Q: The target is a Lachnospiraceae acylphosphatase, with this sequence: MTIRRYYKVYGEVQAVGFRHFSKVVADEYHLTGYVRNEYDGSVTIEVQGEEDIVRNFLEEVEKVSYHIEISRFSWENLAICSQETSFSIL

The starting antibody Fv, numbered sequentially along each chain, is: VH: EVQLVESGPSLVKPSQTLSLTCSVTGDSSTSNVLNWIRKFPGNKLEFMGYINNSSKTYYKPSLKSRISITRDTSKNQYFLQLNSVTAEDTATYYCARVDFDDDDGFILRDYWGQGTSVTVSS VL: DIQMTQTTSSLSASLGDGITISCRASQDVILFLNWYQQKPDGTVKLLIYYKTNLHSGVPSRFSGSGSGTDYSLTISNLEQEDIATYFCQQFYNKIYTFGGGTKLEIK

In silico complex, binder last:
Amino acid sequence: MTIRRYYKVYGEVQAVGFRHFSKVVADEYHLTGYVRNEYDGSVTIEVQGEEDIVRNFLEEVEKVSYHIEISRFSWENLAICSQETSFSIL
Amino acid sequence: EVQLVESGPSLVKPSQTLSLTCSVTGDSSTSNVLNWIRKFPGNKLEFMGYINNSSKTYYKPSLKSRISITRDTSKNQYFLQLNSVTAEDTATYYCARVDFDDDDGFILRDYWGQGTSVTVSS
Amino acid sequence: DIQMTQTTSSLSASLGDGITISCRASQDVILFLNWYQQKPDGTVKLLIYYKTNLHSGVPSRFSGSGSGTDYSLTISNLEQEDIATYFCQQFYNKIYTFGGGTKLEIK
Repeated sequence: MTIRRYYKVYGEVQAVGFRHFSKVVADEYHLTGYVRNEYDGSVTIEVQGEEDIVRNFLEEVEKVSYHIEISRFSWENLAICSQETSFSIL
Repeated sequence: EVQLVESGPSLVKPSQTLSLTCSVTGDSSTSNVLNWIRKFPGNKLEFMGYINNSSKTYYKPSLKSRISITRDTSKNQYFLQLNSVTAEDTATYYCARVDFDDDDGFILRDYWGQGTSVTVSS
Repeated sequence: DIQMTQTTSSLSASLGDGITISCRASQDVILFLNWYQQKPDGTVKLLIYYKTNLHSGVPSRFSGSGSGTDYSLTISNLEQEDIATYFCQQFYNKIYTFGGGTKLEIK
């Protein structure tokens, strides 16, 4: 089942390659969406694809770099974007 | 330019504690993650552990009972302690780190020290 | 624990030749396979990160390939400076694992 999820992520998540690794993981699992640094030091992600993969997305990204440390996050399911074909770094 | 230099004793007796220092110079980076890696006779490399910006440590499970990695941010130094050494701990010890920058595209920078040779022998 | 196996411990080749060094993981490492070069003087340098990406300053005659559990480093047009030991390495769940290394000699 395809779902879309918003994540807001806090921790050691800026200037540590987090956006790059998010795109690498998203592309590997054929996910679409975007990742963006926020001025408060958090990171915003919207990610769309297979439900099990989307639900585990942050765990997969954190596993790929020792620089990344997620201290907390929040999430919300969103309506899907049926025309989205890529995962973008904003 | 970032440089990493390992220092410490070249000879340690069995059952003692090996203590090594990694000194970092030329660094204006905000990232302070540092790895300890060793090379055995026979050229096998082994990751030992690392310490991150929050001073959290991650150790190879087989070493976890005997290893300690700490740091002194005021001196830009990192420390390895390995307890209860045996001849099997004879190796060249390296400190290493990888820096990332993804603000203007992805840039990866890899830094290794030259290594320090340690022999564990009676 | 992921094990990285380089079954060839040494290779001998001539200047200008191409060679391929193999590495096998005990499980799928997905994206996180790197290649390192250790020169005879002990210096260690990253060559390839994430299977195929050349690290800054690495000549284009080096290339990485592979998927699943099987990975390769290819060096074309061998030069004298390529005398070294080559290690594959992966990162999974905060732990690095290295292969046993493959020593390259130029005859």

A: Every structure and effect discussed here comes from a computed model of the complex, not from measurement.

Q: Does VH D103A with VL K94L leave binding unchanged?

A: No, predicted binding goes down. In the starting design, VH D103 grazes target R19, and VL K94 hydrogen-bonds to the backbone of target I68. The mutant cannot be placed reliably on the target, so its contacts are unknown and neither mutation can be singled out.

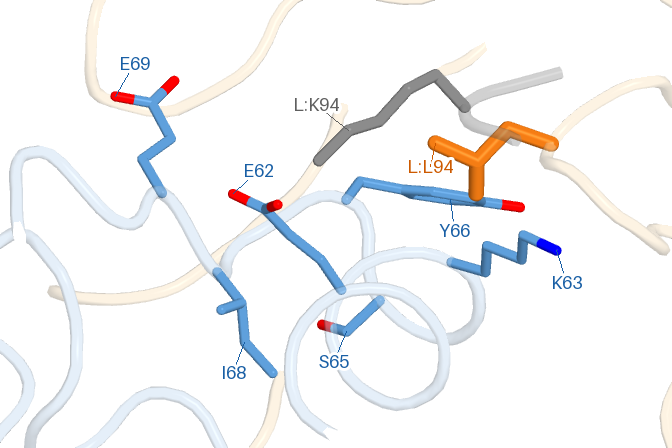
VL K94L near target S65, Y66 and I68, with the old side chain gray, the new one orange and the target blue. In every panel, a dashed line is a polar contact in that particular model; the text follows the consensus of the predictions, so the two can differ.

Q: Would VH I107S with VL L31I likely compromise the hold on the target?

A: Unlikely; the hold would probably tighten greatly, making this the best design so far. VL 31 rests against target V24 as either residue, and VH 107 makes no lasting contact. The gains lie elsewhere in CDR-H3: VH D103 meets target A15 and pairs backbones with G17, while VH D104 gains a backbone hydrogen bond to target H20. The loop may settle better, though either mutation could be responsible.

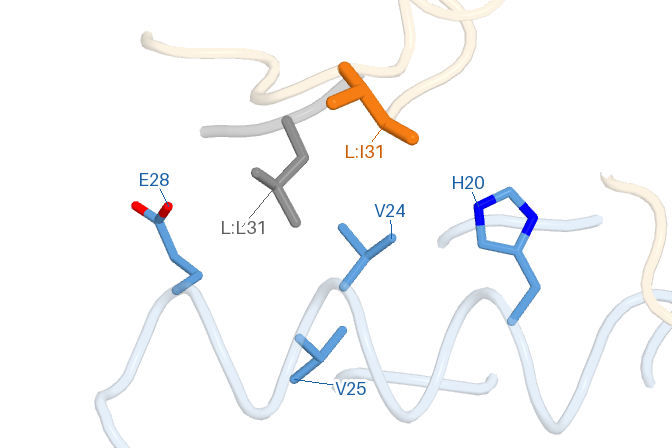
VL L31I beside target H20, V24, V25 and E28.

Q: What happens to binding when VL I30T, Y50D and Y92F are added?

A: It likely falls sharply. VL 30 leaves target E28, VL 50 trades packing against target H20 and F21 for a hydrogen bond to H20, and VL 92 loses its hydrogen bond to target K63. The binder shifts, and VH D103 comes away from target A15 and G17. One new polar contact seems poor compensation for the lost packing.

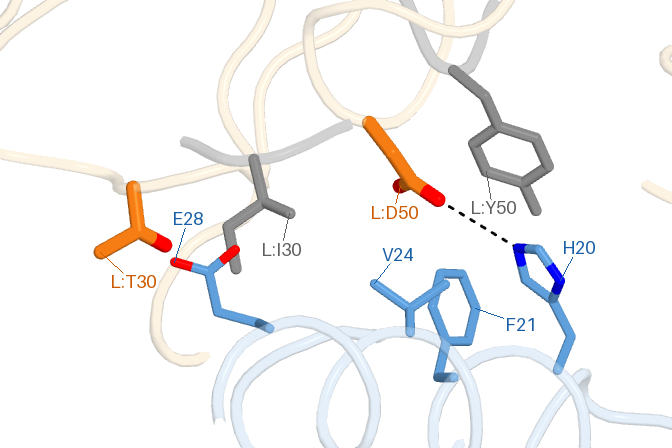
VL Y50D and I30T with target H20, F21, V24 and E28.

Q: Before I order VH N52Y and D103W with VL K94E, do they hurt binding?

A: Yes, predicted binding suffers badly, and no dependable pose emerges. In the best design so far, VH N52 hydrogen-bonds to target E69, VH D103 lies along target A15 to G17, and VL K94 skims the region around target S65. Two bulky rings and a charge reversal may be too much to accommodate.

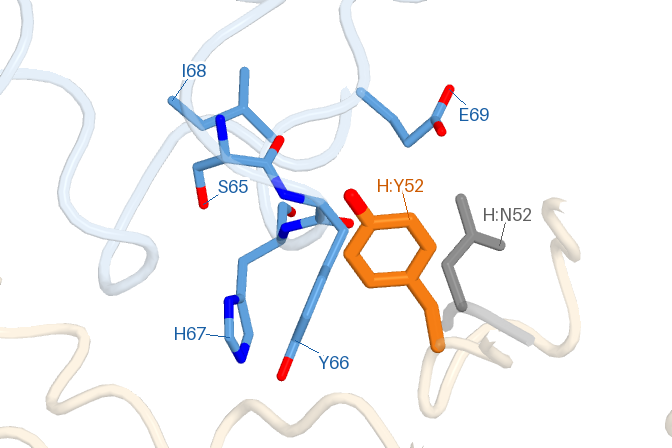
VH N52Y near target H67 and E69, with the mutant laid onto the earlier pose.

Q: Does VH N52Y with VH F100H reduce affinity?

A: Yes, the model has it dropping steeply. VH Y52 gives up the hydrogen bond to target E69 and instead contacts E12, V16 and H67. The more polar VH H100 keeps target V16 and G17 but loses F21 and H67. The binder moves and VH D103 loses contacts, so the tyrosine's new partners may reflect a poorer seating.

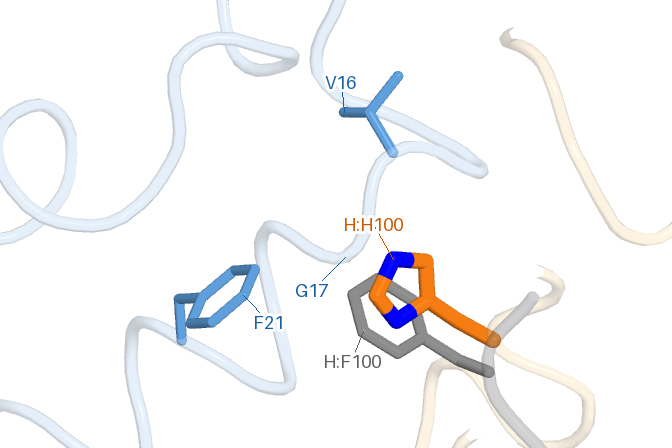
VH F100H with target V16, G17 and F21, the old binder laid onto the new pose.

Q: Classify the effect of VL F32M with VL Y92D as increased, decreased or unchanged.

A: About unchanged, by prediction, so the pair is not kept. VL M32 retains target F21 but loses V24 and V64, and VL D92 only brushes target K63, where tyrosine packed and hydrogen-bonded. Neighbors may make up the difference: VL I31 reaches target F21, and VL F91 reaches target V64 and S65.

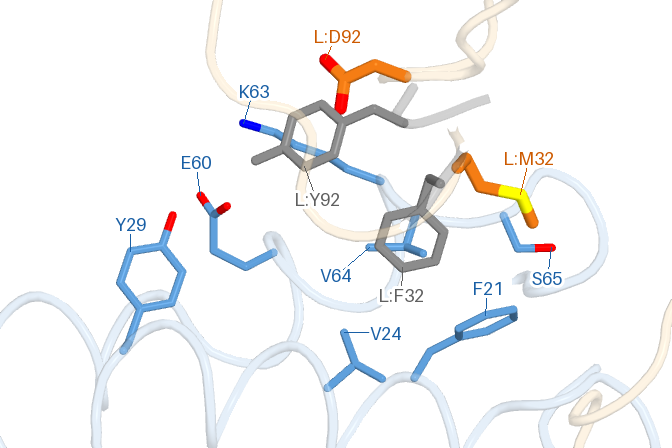
VL F32M and Y92D among target F21, V24, K63 and V64.

Q: Does VH Y58E with VL I31Q and N93Q leave binding unchanged?

A: No, computed binding goes far down. VL 31 exchanges nonpolar contact with target V24 for a hydrogen bond to E28. VH 58 has no steady partner before or after, and VL 93 still grazes target K63. Uncovering V24 may be costly, and VH D103 also loses target A15 and G17.

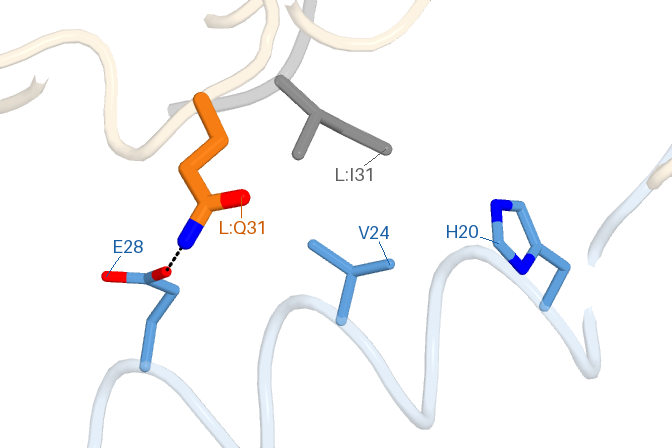
VL I31Q beside target H20, V24 and E28.

Q: Would VH V98P, F100L and G105S likely compromise the hold?

A: Yes, likely severely. Proline, which has no amide hydrogen, loses the backbone hydrogen bond from VH 98 to target H67. VH L100 keeps target H67 but not V16, G17 or F21, and VH S105 loses glycine's backbone bond to target H20. The salt bridge from VH D104 to target R19 goes too, suggesting a distorted CDR-H3.

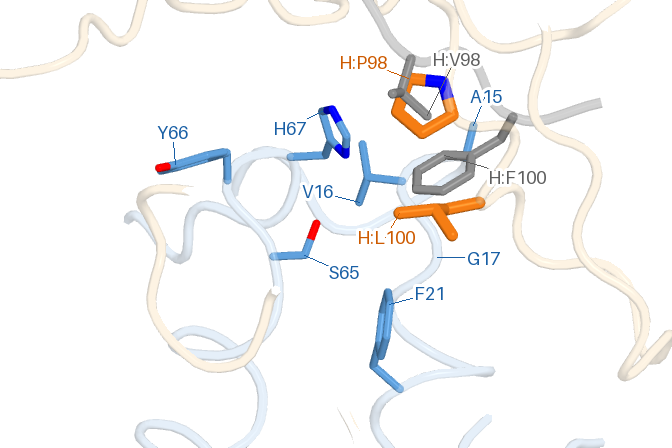
VH F100L and V98P with target V16, G17, F21 and H67.

Q: What happens to binding in the mutant with VH F106T and VL Y92F?

A: It likely goes down. The smaller VH T106 keeps target H20 but loses I89. Lacking the hydroxyl, VL F92 keeps target V64 but loses its hydrogen bond and packing with K63. VH D103 again leaves target A15 and G17, and either mutation could be the cause.

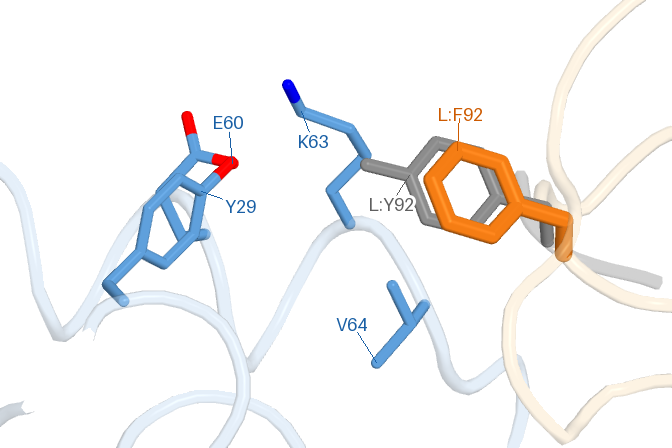
VL Y92F near target E60, K63 and V64.

Q: Before VH F106L with VL Y96Q goes on the order sheet, does it hurt binding?

A: No, it is predicted to help, and this becomes the best design so far. VH L106 keeps target H20 while losing I89, so the I89 contact looks dispensable. VL Q96 packs against target Y66 as tyrosine did, and VL K94 gains a hydrogen bond to the backbone of target S65. These small differences do not fully explain the gain.

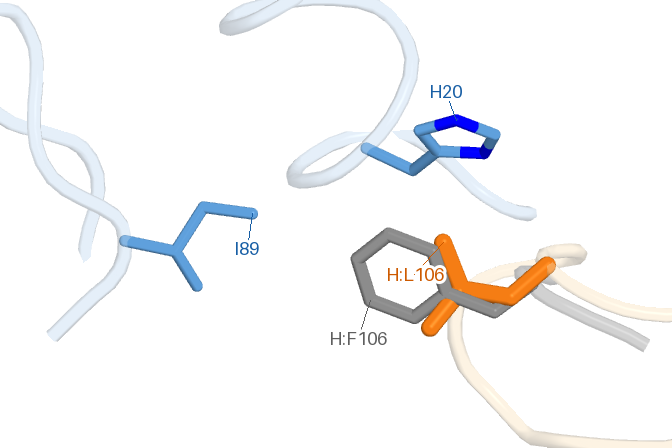
VH F106L with target H20 and I89.

Q: Do VH Y50L and K56R with VL Y92R reduce affinity?

A: No, they raise predicted affinity, and all three carry forward. Tyrosine at VL 92 lay against target K63 and V64; arginine adds a salt bridge to E60 and hydrogen bonds to the E60 and V64 backbones, despite K63's like charge. VH 56 goes from a salt bridge with target E69 to simple packing. VH L50 withdraws from target Y66, which VH V98, F100 and L108 now contact. Both the E60 pairing and the repacking could contribute.

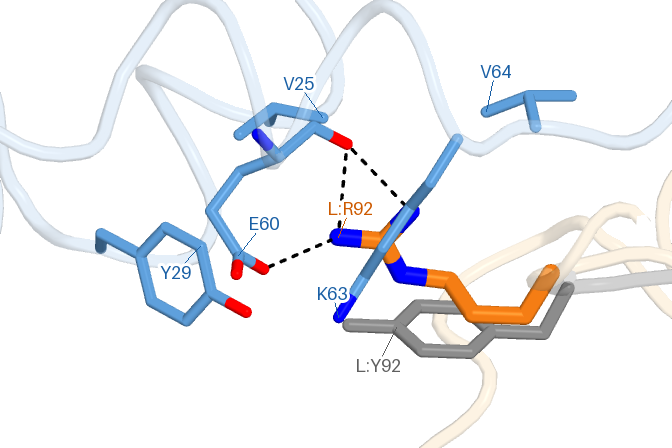
VL Y92R with target Y29, E60, K63 and V64.

Q: How would you classify binding with VH Y58L and L106S plus VL R92L?

A: Greatly decreased, in the model. Leucine at VL 92 touches target V64 but cannot form the salt bridge to E60. VH 58 loses its hydrogen bond to target E69, as does VH N52, while VH S106 still meets target H20. Losing polar anchors at both glutamates plausibly explains the drop.

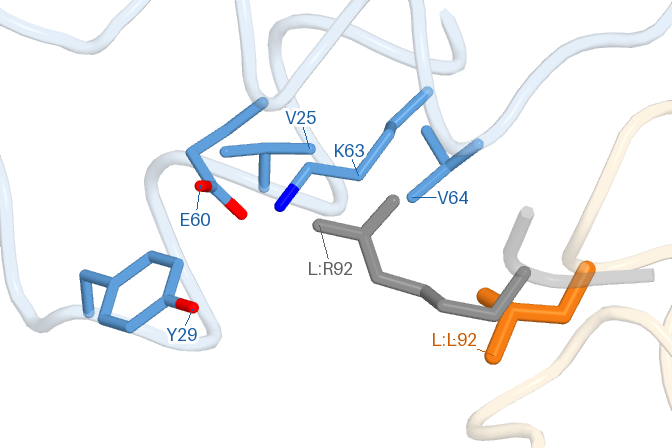
VL R92L near target E60, K63 and V64.

Q: Does VH S31N with VH V98L leave binding unchanged?

A: No, predicted binding falls a long way. VH 31 skims target A15, V16 and H67 as either residue. VH L98 hardly reaches target Y66, where valine packed, and VH F100 and L108 lose Y66 too. Other residues take their place, but the longer side chain may spoil a close fit.

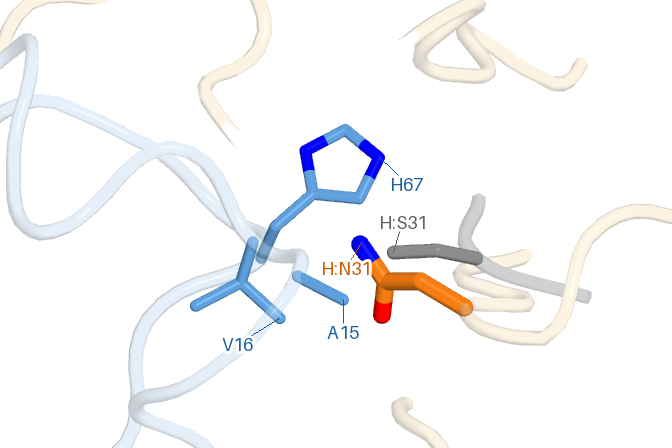
VH S31N beside target A15, V16 and H67.

Q: Would VH S31Y with VL F32P likely compromise the hold?

A: Yes, probably by a wide margin. Where serine made glancing contact, VH Y31 packs against target E12, V16 and H67 and hydrogen-bonds to the H67 backbone. But VL P32 keeps only target V64, losing F21 and V24, and VH V98 and F100 leave target Y66. The added contacts apparently cannot offset these losses.

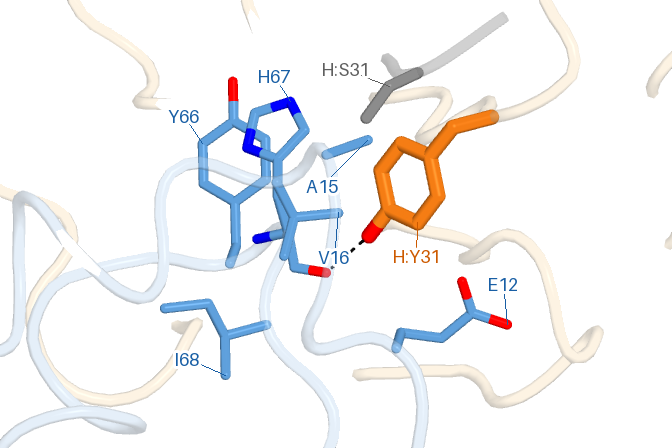
VH S31Y with target E12, V16 and H67.

Q: What happens to binding with VH N32S and L50R?

A: It likely drops heavily. VH 32 loses a faint touch on target H67, and VH R50 grazes target S65 and Y66 with no salt bridge, where leucine grazed S65. Farther off, VH D103 and D104 lose their backbone bonds to target V16, G17 and H20. The local contacts do not explain that disruption.

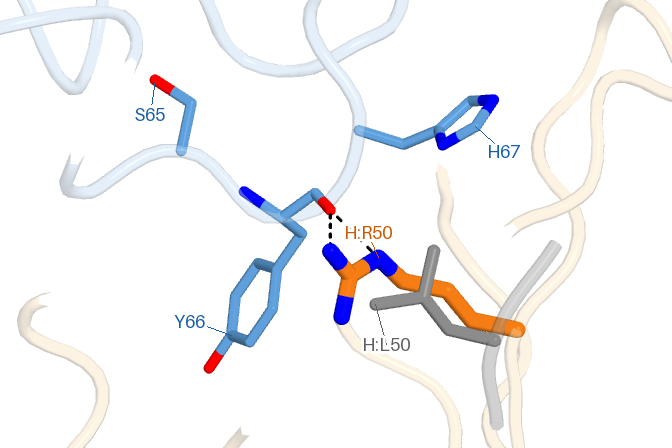
VH L50R near target S65, Y66 and H67, the old binder laid onto the new pose.

Q: Before I order VH N32D, D103I and D104A, do they hurt binding?

A: Yes, modelled binding suffers greatly. VH D32 firms a faint contact into a backbone hydrogen bond with target H67, but VH 103 and 104 disengage from target A15 to G17, R19 and H20, and the binder shifts. The aspartates probably supply both the loop's shape and a negative charge for R19.

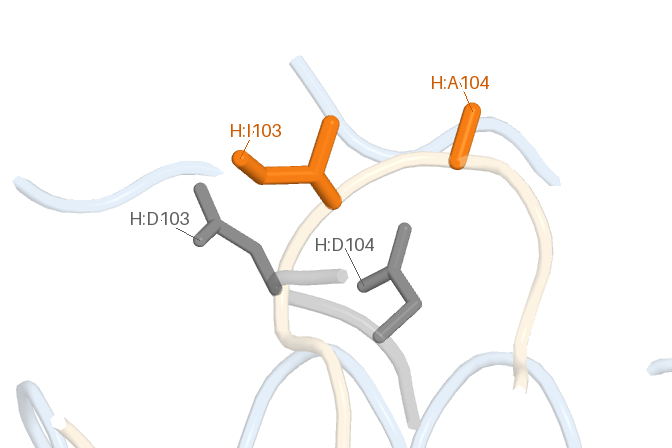
VH D103I and D104A, the old binder laid onto the new pose, with no target residue close enough to draw.

Q: Does VH N32T with VL I30L reduce affinity?

A: Yes, predicted affinity is lower. VH 32 still only brushes target H67, and VL L30 keeps target E28 while adding V24. The loss may arise elsewhere, as VH F100 and L108 leave target Y66 and VL F91 leaves target V64.

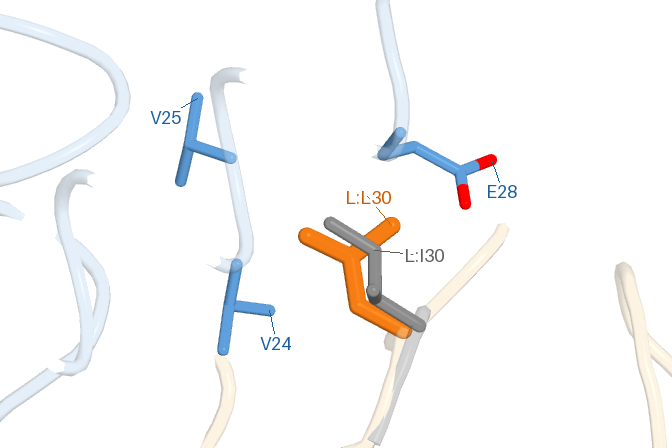
VL I30L with target V24, V25 and E28.

Q: Is binding increased, decreased or unchanged with VL R92P and K94H?

A: Strongly decreased, by prediction. VL P92 loses the salt bridge to target E60 and the backbone bonds. VL K94 hydrogen-bonded to the backbone of target E62, V64, Y66 and I68, whereas histidine merely rests on Y66. Lysine's long reach and charged tip probably suit that cluster of carbonyls.

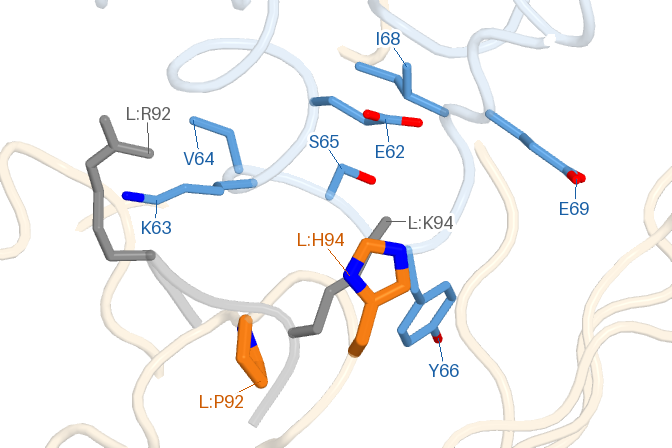
VL K94H and R92P along target E62 to E69.

Q: Which design is best overall?

A: The one carrying VH Y50L, K56R, F106L and I107S with VL L31I, Y92R and Y96Q. It is predicted to bind far better than the start, with a confidently modelled interface: VH: EVQLVESGPSLVKPSQTLSLTCSVTGDSSTSNVLNWIRKFPGNKLEFMGLINNSSRTYYKPSLKSRISITRDTSKNQYFLQLNSVTAEDTATYYCARVDFDDDDGLSLRDYWGQGTSVTVSS VL: DIQMTQTTSSLSASLGDGITISCRASQDVIIFLNWYQQKPDGTVKLLIYYKTNLHSGVPSRFSGSGSGTDYSLTISNLEQEDIATYFCQQFRNKIQTFGGGTKLEIK

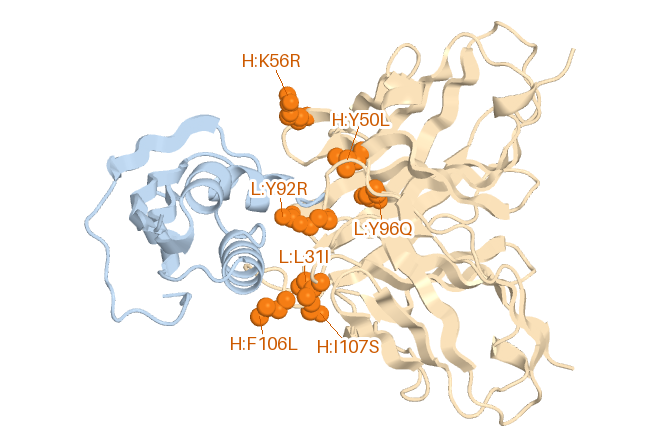
The final complex, target pale blue and binder pale orange, with side chains that differ from the start as orange spheres.

Q: What does this target want from a binder?

A: The predictions favor a CDR-H3 that lies along target A15 to H20, with aspartates at VH 103 and 104 for backbone bonds and the R19 salt bridge. Around target Y66 and H67, they favor nonpolar packing from VH V33, V98, F100 and L108, with leucine at VH 50. Target H20, F21 and V24 suit nonpolar or aromatic partners at VH 106 and VL 31, 32 and 50. Polar anchors complete the interface: VL R92 for target E60, VL K94 for the backbone from target E62 to I68, and VH N52 and Y58 for target E69.

Because the mutations come in groups, these preferences are inferences. The predictions argue against trading packing for a lone hydrogen bond, putting proline in the contact loops, placing tyrosine at VH 31 or 52, and any change that pulls VH D103 off the target.